Mutating a minibinder against a YbaK domain protein

The target is the YbaK/aminoacyl-tRNA synthetase-associated domain-containing protein from Thermoprotei.

Target sequence: MFKLLGVEEVRKFIEKYGVKAEILEFENTVETVSTASKASGYPERRILKTLIVFADEKPYVAIVRGDRKLSFKEFAKAVGARKVRLAKINEVQNIVGVKPGEVSPLLENILKLSVVLDNSVLEEKTVLVGGGSLNHLVKIDVNELIRILNPKIAKITV

Starting binder sequence: ESIEEKFANKVADNPDLLRVYVAYKKAGRSADLVREMARDMGADPDDVREQLEDYVEAWLLFQ

The two are predicted to dock like this:
Amino acid sequence: MFKLLGVEEVRKFIEKYGVKAEILEFENTVETVSTASKASGYPERRILKTLIVFADEKPYVAIVRGDRKLSFKEFAKAVGARKVRLAKINEVQNIVGVKPGEVSPLLENILKLSVVLDNSVLEEKTVLVGGGSLNHLVKIDVNELIRILNPKIAKITV
Amino acid sequence: ESIEEKFANKVADNPDLLRVYVAYKKAGRSADLVREMARDMGADPDDVREQLEDYVEAWLLFQ
């Protein structure tokens, strides 16, 4: 019965910031691009991946389509950095307050970070993002996501 | 594509990797996981092992 705190934090975030979004609950886990696509019926290009990365040891949020690969070279170029690396599990937990499979861009701690949105996301209208738990996704329009996160938009995938 | 970038994209598609790693480790099958990942990534198993261990560093410190 006790739900993961990440889902409740996402719900609070949506209410607090007046986010036009719908929390979706699934019987099976939906933490991977493949399982999220299968469970939701959305193509992988509309399943967004939210990653915590460090560029010259400064933390960033990278948001990219499920069907594309993050490019460290393009990311470094986009933020004016020399070196990019993936955040370790403990760093994700310390920065965002949830485990990697539970990351959502709709969490208070995300607003504290610089967010970069891959320009290919602009090709889509409605997308699914992490919902704060292994069994939740959030349905949200790309324009609304951009309004809430105010991200830098750049090419960061190949 | 560097091993670091390949690993990051593997995690990006499969953020359940920690849970999978724990299951394999409990079964004494960590080497099998590394081999599977290396095959999927087109990478040297030793490089994959290093990336995986770096990724779960805090968890490994409790062992």
């Amino acid at each position: 019965m006790f739900k993961l705190l990440g889902v409740e934090e996402v719900r609070k975030f949506i209410e607090k910031y007046g986010v036009k979004a719908e929390i979706l609950e699934f019987e099976n886990t939906v933490e991977t691009v493949s399982t999220a696509s299968k469970a939701s019926g959305y193509p992988e290009r509309r399943i967004l991946k939210t990653l915590i990365v460090f560029a010259d040891e400064k933390p960033y949020v990278a948001i990219v389509r499920g069907d594309r690969k993050l490019s460290f070279k393009e990311f470094a170029k986009a933020v004016g950095a020399r070196k990019v690396r993936l955040a370790k599990i403990n760093e994700v937990q310390n920065i965002v307050g949830v485990k990697p499979g539970e990351v959502s861009p709709l969490l208070e701690n995300i607003l504290k970070l610089s967010v970069v949105l891959d320009n290919s996301v602009l090709e889509e209208k409605t997308v699914l993002v992490g919902g704060g738990s292994l069994n939740h996704l959030v349905k949200i329009d790309v324009n609304e996501l951009i309004r809430i996160l105010n991200p830098k938009i750049a090419k960061i995938t190949v | 594509e560097s091993i670091e970038e390949k690993f990051a994209n593997k995690v990006a598609d499969n953020p359940d990797l920690l849970r999978v790693y724990v299951a394999y480790k409990k079964a004494g099958r960590s080497a099998d996981l590394v081999r599977e990942m290396a095959r999927d990534m087109g990478a040297d198993p030793d490089d994959v092992r290093e990336q995986l261990e770096d990724y779960v560093e805090a968890w490994l410190l409790f062992q």

Every structure here is a computer model, and every effect on binding is predicted from those models rather than measured.

1. What does L61D do to the starting design? The binder's L61, in helix 4, has no consistent contact with the target. Even so, the mutation is expected to hurt badly, and no reliable binding pose emerges. Lost contacts cannot explain this, but the leucine may support the binder's own fold in a way that a charged aspartate cannot.

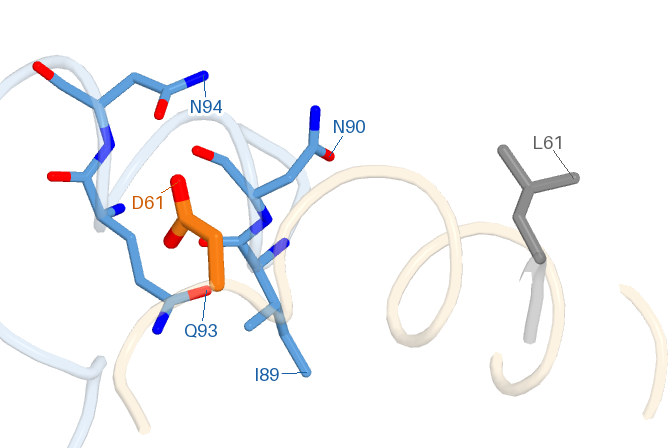
L61D overlaid on the earlier design's pose, with the old side chain in gray, the new one in orange, and target I89, N90 and Q93 in blue. In every panel, a dashed line is a polar contact in that particular model; the discussion ignores those that don't recur across predictions.

2. How do E5S and N9F fare together? In binder helix 1, E5 rests against target S71 and F72 and hydrogen bonds to the F72 backbone, while N9 meets target K69 and L70 and hydrogen bonds to the L70 backbone. The pair underperforms severely in silico, leaving the binder's placement uncertain. Serine may be too short for the first bond, and a phenylalanine side chain cannot form the second, so either could be responsible.

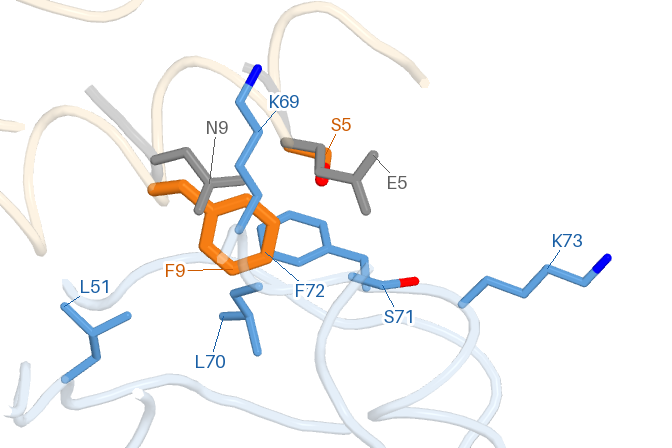
E5S and N9F on the earlier design's pose, beside target K69, L70, S71 and F72.

3. What about K10Y, one step along helix 1? The binder's K10 makes no lasting contact with the target. This design is predicted to bind more tightly and becomes the running best. The tyrosine finds no steady partner either, and binder P15 loses its contact with target P100, so the contacts do not account for the gain.

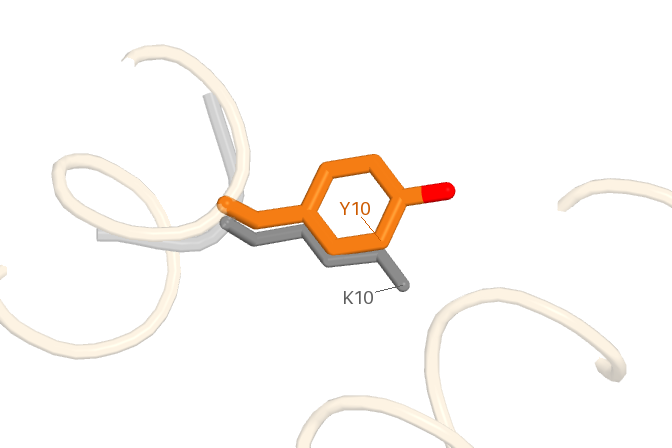
K10Y, with no target residue near enough to draw.

4. What happens with N9E? The binder's N9 lies against target K69 and L70, bonding to the backbone of the latter. Predicted binding is much weaker, and the complex has no dependable pose. A nearby lysine might seem to welcome an acid, but glutamate is longer than asparagine and cannot donate a hydrogen bond, which this site may require.

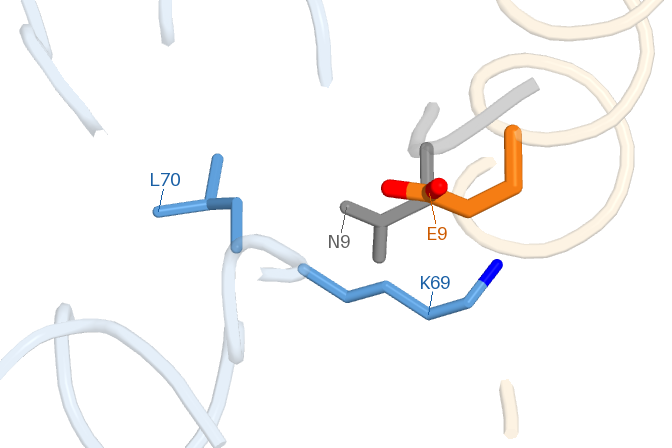
N9E next to target K69 and L70.

5. How does N9W compare? It replaces the same binder asparagine, with its packing on target K69 and L70 and its bond to the L70 backbone. This design also underperforms the running best by a wide margin in silico, and it cannot be placed with confidence. Alongside N9E, it suggests that the site needs a compact side chain with a well-positioned amide.

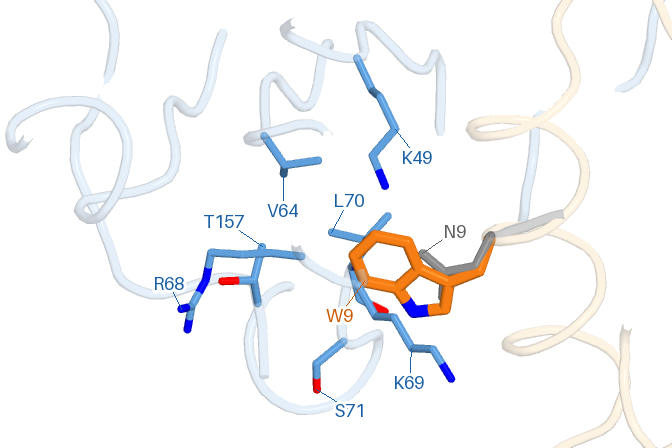
N9W on the earlier design's pose, among target K49, R68, K69 and L70.

6. What is the effect of E5P? The binder's E5 touches target S71 and F72 and bonds to the F72 backbone. The mutation is expected to hurt greatly, and no convincing pose is found. Proline has no side-chain group to make that bond, and it may also distort helix 1.

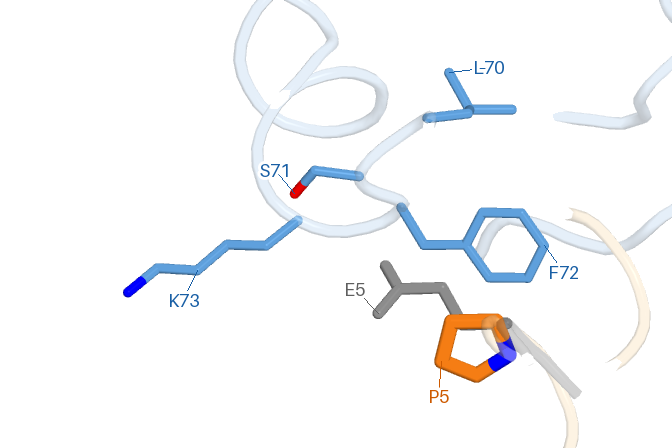
E5P on the earlier design's pose, near target S71, F72 and K73.

7. Does P15N make a difference in the loop after helix 1? Binder P15 sits against target E31 and T32 and shares a backbone hydrogen bond with target G101. Predicted binding hardly changes, so the running best keeps its proline. The asparagine trades those contacts for a backbone-to-backbone bond with target E31, apparently an even exchange.

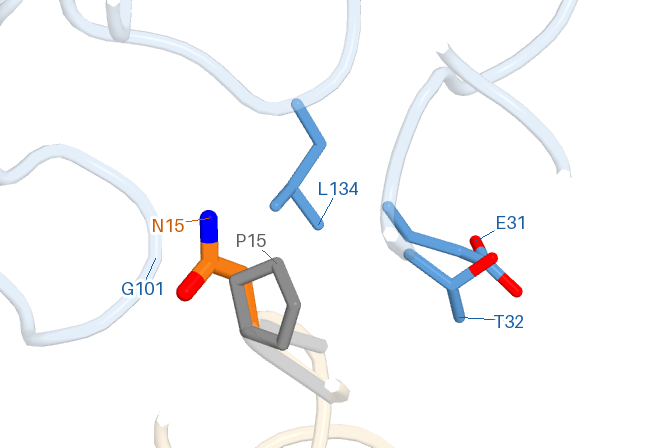
P15N with target E31, T32, G101 and L134.

8. What does D54L bring to helix 4? In the running best, binder D54 forms a salt bridge with target K88. The mutant is predicted to bind far more weakly, with no trustworthy pose. Leucine cannot pair with the lysine's positive charge, and that pairing probably helps hold this helix in place.

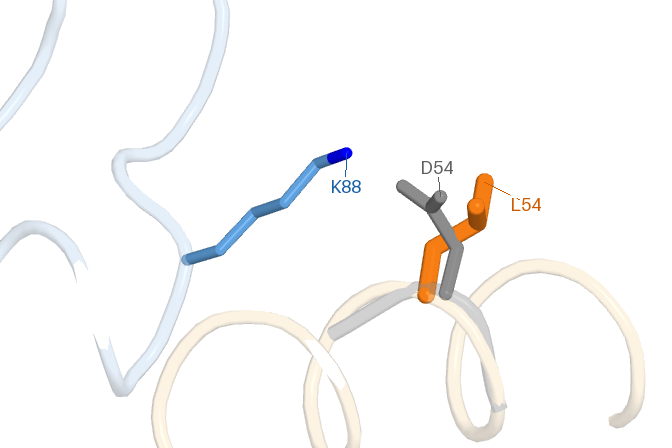
D54L on the earlier design's pose, opposite target K88.

9. How does an aromatic ring fare in E5Y? Again the binder gives up the glutamate that contacts target S71 and F72 and bonds to the F72 backbone. In silico the design underperforms heavily, and its binding mode is unresolved. Tyrosine can hydrogen bond, but with a different reach and shape. Every replacement so far is consistent with a need for glutamate's particular geometry.

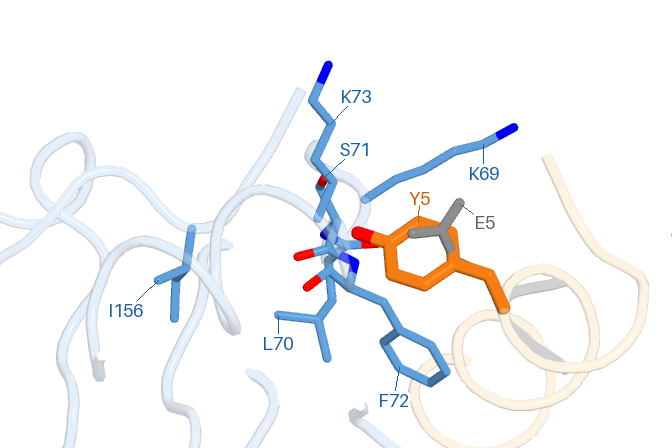
E5Y on the earlier design's pose, alongside target S71, F72, K73 and I156.

10. What follows from D16N? The binder's loop residue D16 touches target E31 and L134, placing its negative charge close to that of E31. The mutation is expected to help, and it joins K10Y in the running best. N16 keeps both contacts and adds two kinds of hydrogen bond to target E31, one of them between backbones. The likely reason for the gain is that a neutral amide of similar size turns a repelling neighbor into a partner.

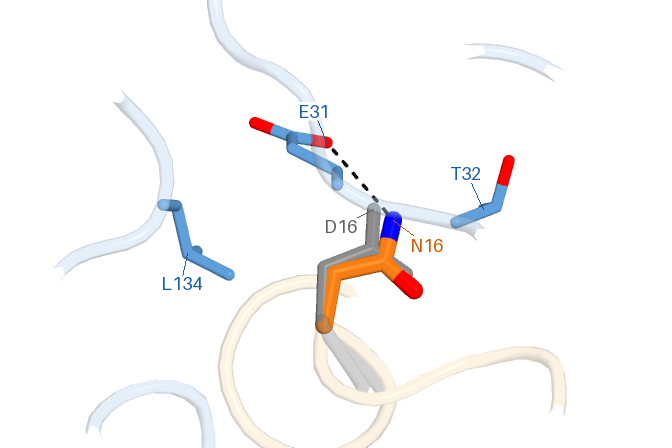
D16N beside target E31, T32 and L134.

11. Where does W59E lead? The binder's W59, in helix 4, leans on target I89. Much weaker binding is predicted, and the model gives no firm pose. A charged glutamate is presumably a poor substitute for a broad ring against this hydrophobic side chain.

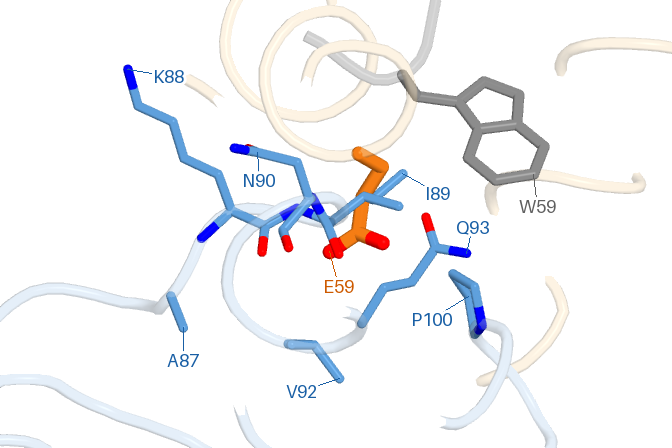
W59E on the earlier design's pose, near target K88, I89, N90 and Q93.

12. What do P15Y and A58I do in combination? Binder P15 contacts target E31 and T32 and bonds to the backbone of target G101, while binder A58, in helix 4, touches target N90. The design outperforms the running best in silico, and both mutations carry forward. Y15 packs along target E31, T32 and V33, and its backbone now bonds to E31 instead of G101. I58 stays against target N90, and binder L18 gains a contact with target K99. Fuller packing may explain the gain, though this design cannot apportion the credit.

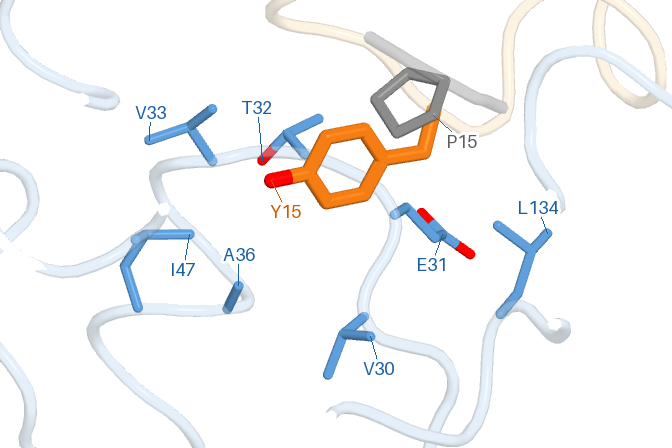
P15Y among target V30, E31, T32 and V33.

13. What if A12G accompanies the reversal Y15P? Binder A12, in helix 1, nestles against target K49 and L51, and binder Y15 covers target E31, T32 and V33 with a backbone bond to E31. Together the mutations are expected to hurt substantially. G12 only grazes target V33, K49 and L51, while P15 touches target E31 and bonds to G101 again. Binder N16 loses its hydrogen bonds to target E31 and picks up a contact with L134. Glycine may leave a gap and loosen the helix, but the loop has changed too.

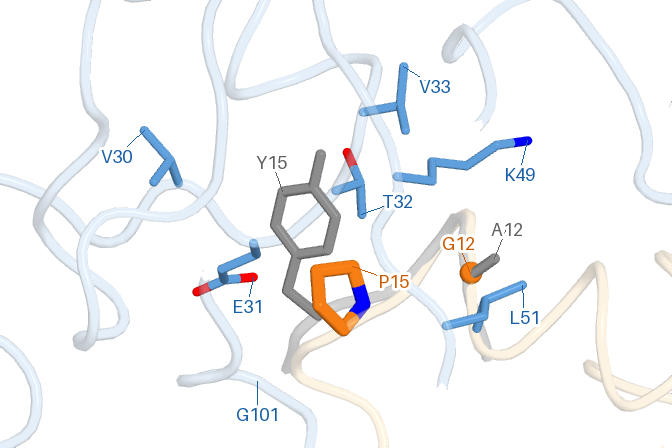
A12G and Y15P with target E31, V33, K49, L51 and G101.

14. And Y15P on its own? It removes the same binder tyrosine from target E31, T32 and V33. The result is about level in silico, and Y15 stays in the running best. Proline still meets target E31 and T32, without the V33 contact or the backbone bond to E31. This points to A12G as the cause of the previous loss, at least alongside proline, and hints that A58I matters more than P15Y in design 12.

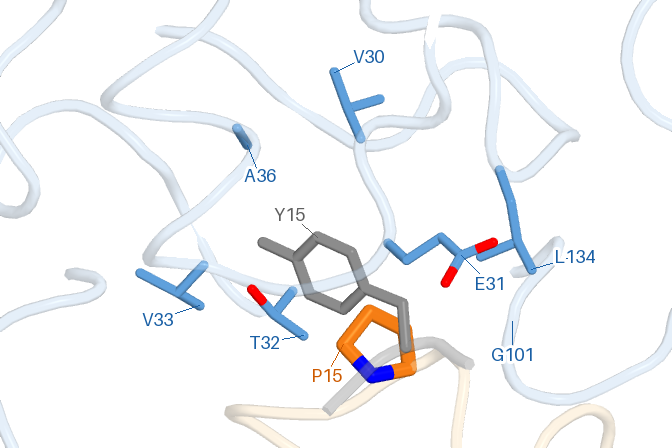
Y15P near target E31, T32, V33 and G101.

15. How does Y55L play out? In helix 4, binder Y55 spans target L86, K88 and I89 and makes a backbone-to-backbone bond with I89. The design is predicted to bind much more weakly. Leucine retains the bond and the contacts with target K88 and I89, but no longer reaches L86. The longer aromatic side chain seems necessary to cover this hydrophobic patch.

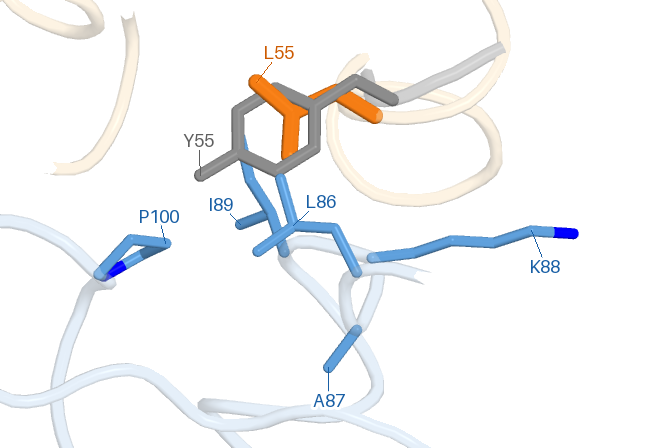
Y55L facing target L86, K88 and I89.

16. What changes with I58Q? The binder's I58 rests on target N90. The mutation is expected to be roughly neutral, so isoleucine stays. Glutamine contacts the same residue, which suggests that any benefit over alanine here comes more from size than from hydrophobicity.

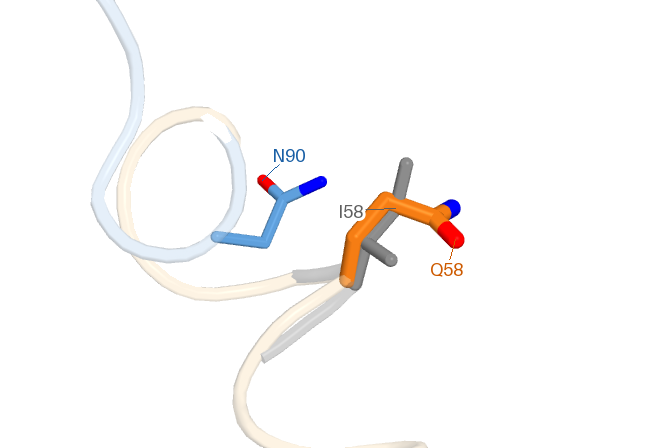
I58Q next to target N90.

The best design overall is design 12, which carries K10Y, P15Y, D16N and A58I. It has a confidently modelled interface and is predicted to bind far more tightly than the starting binder.

Final binder sequence: ESIEEKFANYVADNYNLLRVYVAYKKAGRSADLVREMARDMGADPDDVREQLEDYVEIWLLFQ

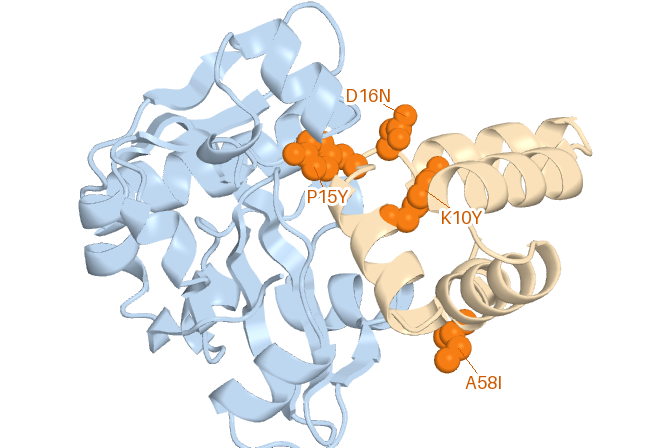
The whole final complex, with the target in pale blue, the binder in pale orange, and side chains that differ from the start as orange spheres.

So what does this target want from a binder? In helix 1, the predictions favor precisely sized polar side chains that bond to the target's backbone: glutamate at position 5 for target F72, and asparagine at position 9 for target L70. They also favor alanine over glycine at position 12, against target K49 and L51. Binder F7, A8 and V11 pack on target L86, and binder D13 and R19 form salt bridges with target K49 and E31 respectively, though no mutation tests these.

In the binder's loop, the predictions prefer a neutral amide to an acid at position 16, beside target E31, while position 15 accepts proline, asparagine or tyrosine. In helix 4, they favor an acid at 54 for target K88, an aromatic ring at 55 for target L86 and I89, and another at 59 for I89. Position 58 probably benefits from something larger than alanine against target N90.

The changes to avoid, by these predictions, are replacing the binder's E5 or N9, shrinking A12 or Y55, removing the charge of D54, and putting an acid in place of W59. Residues without steady target contacts also count, with tyrosine favored over lysine at binder position 10 and leucine strongly favored over aspartate at 61.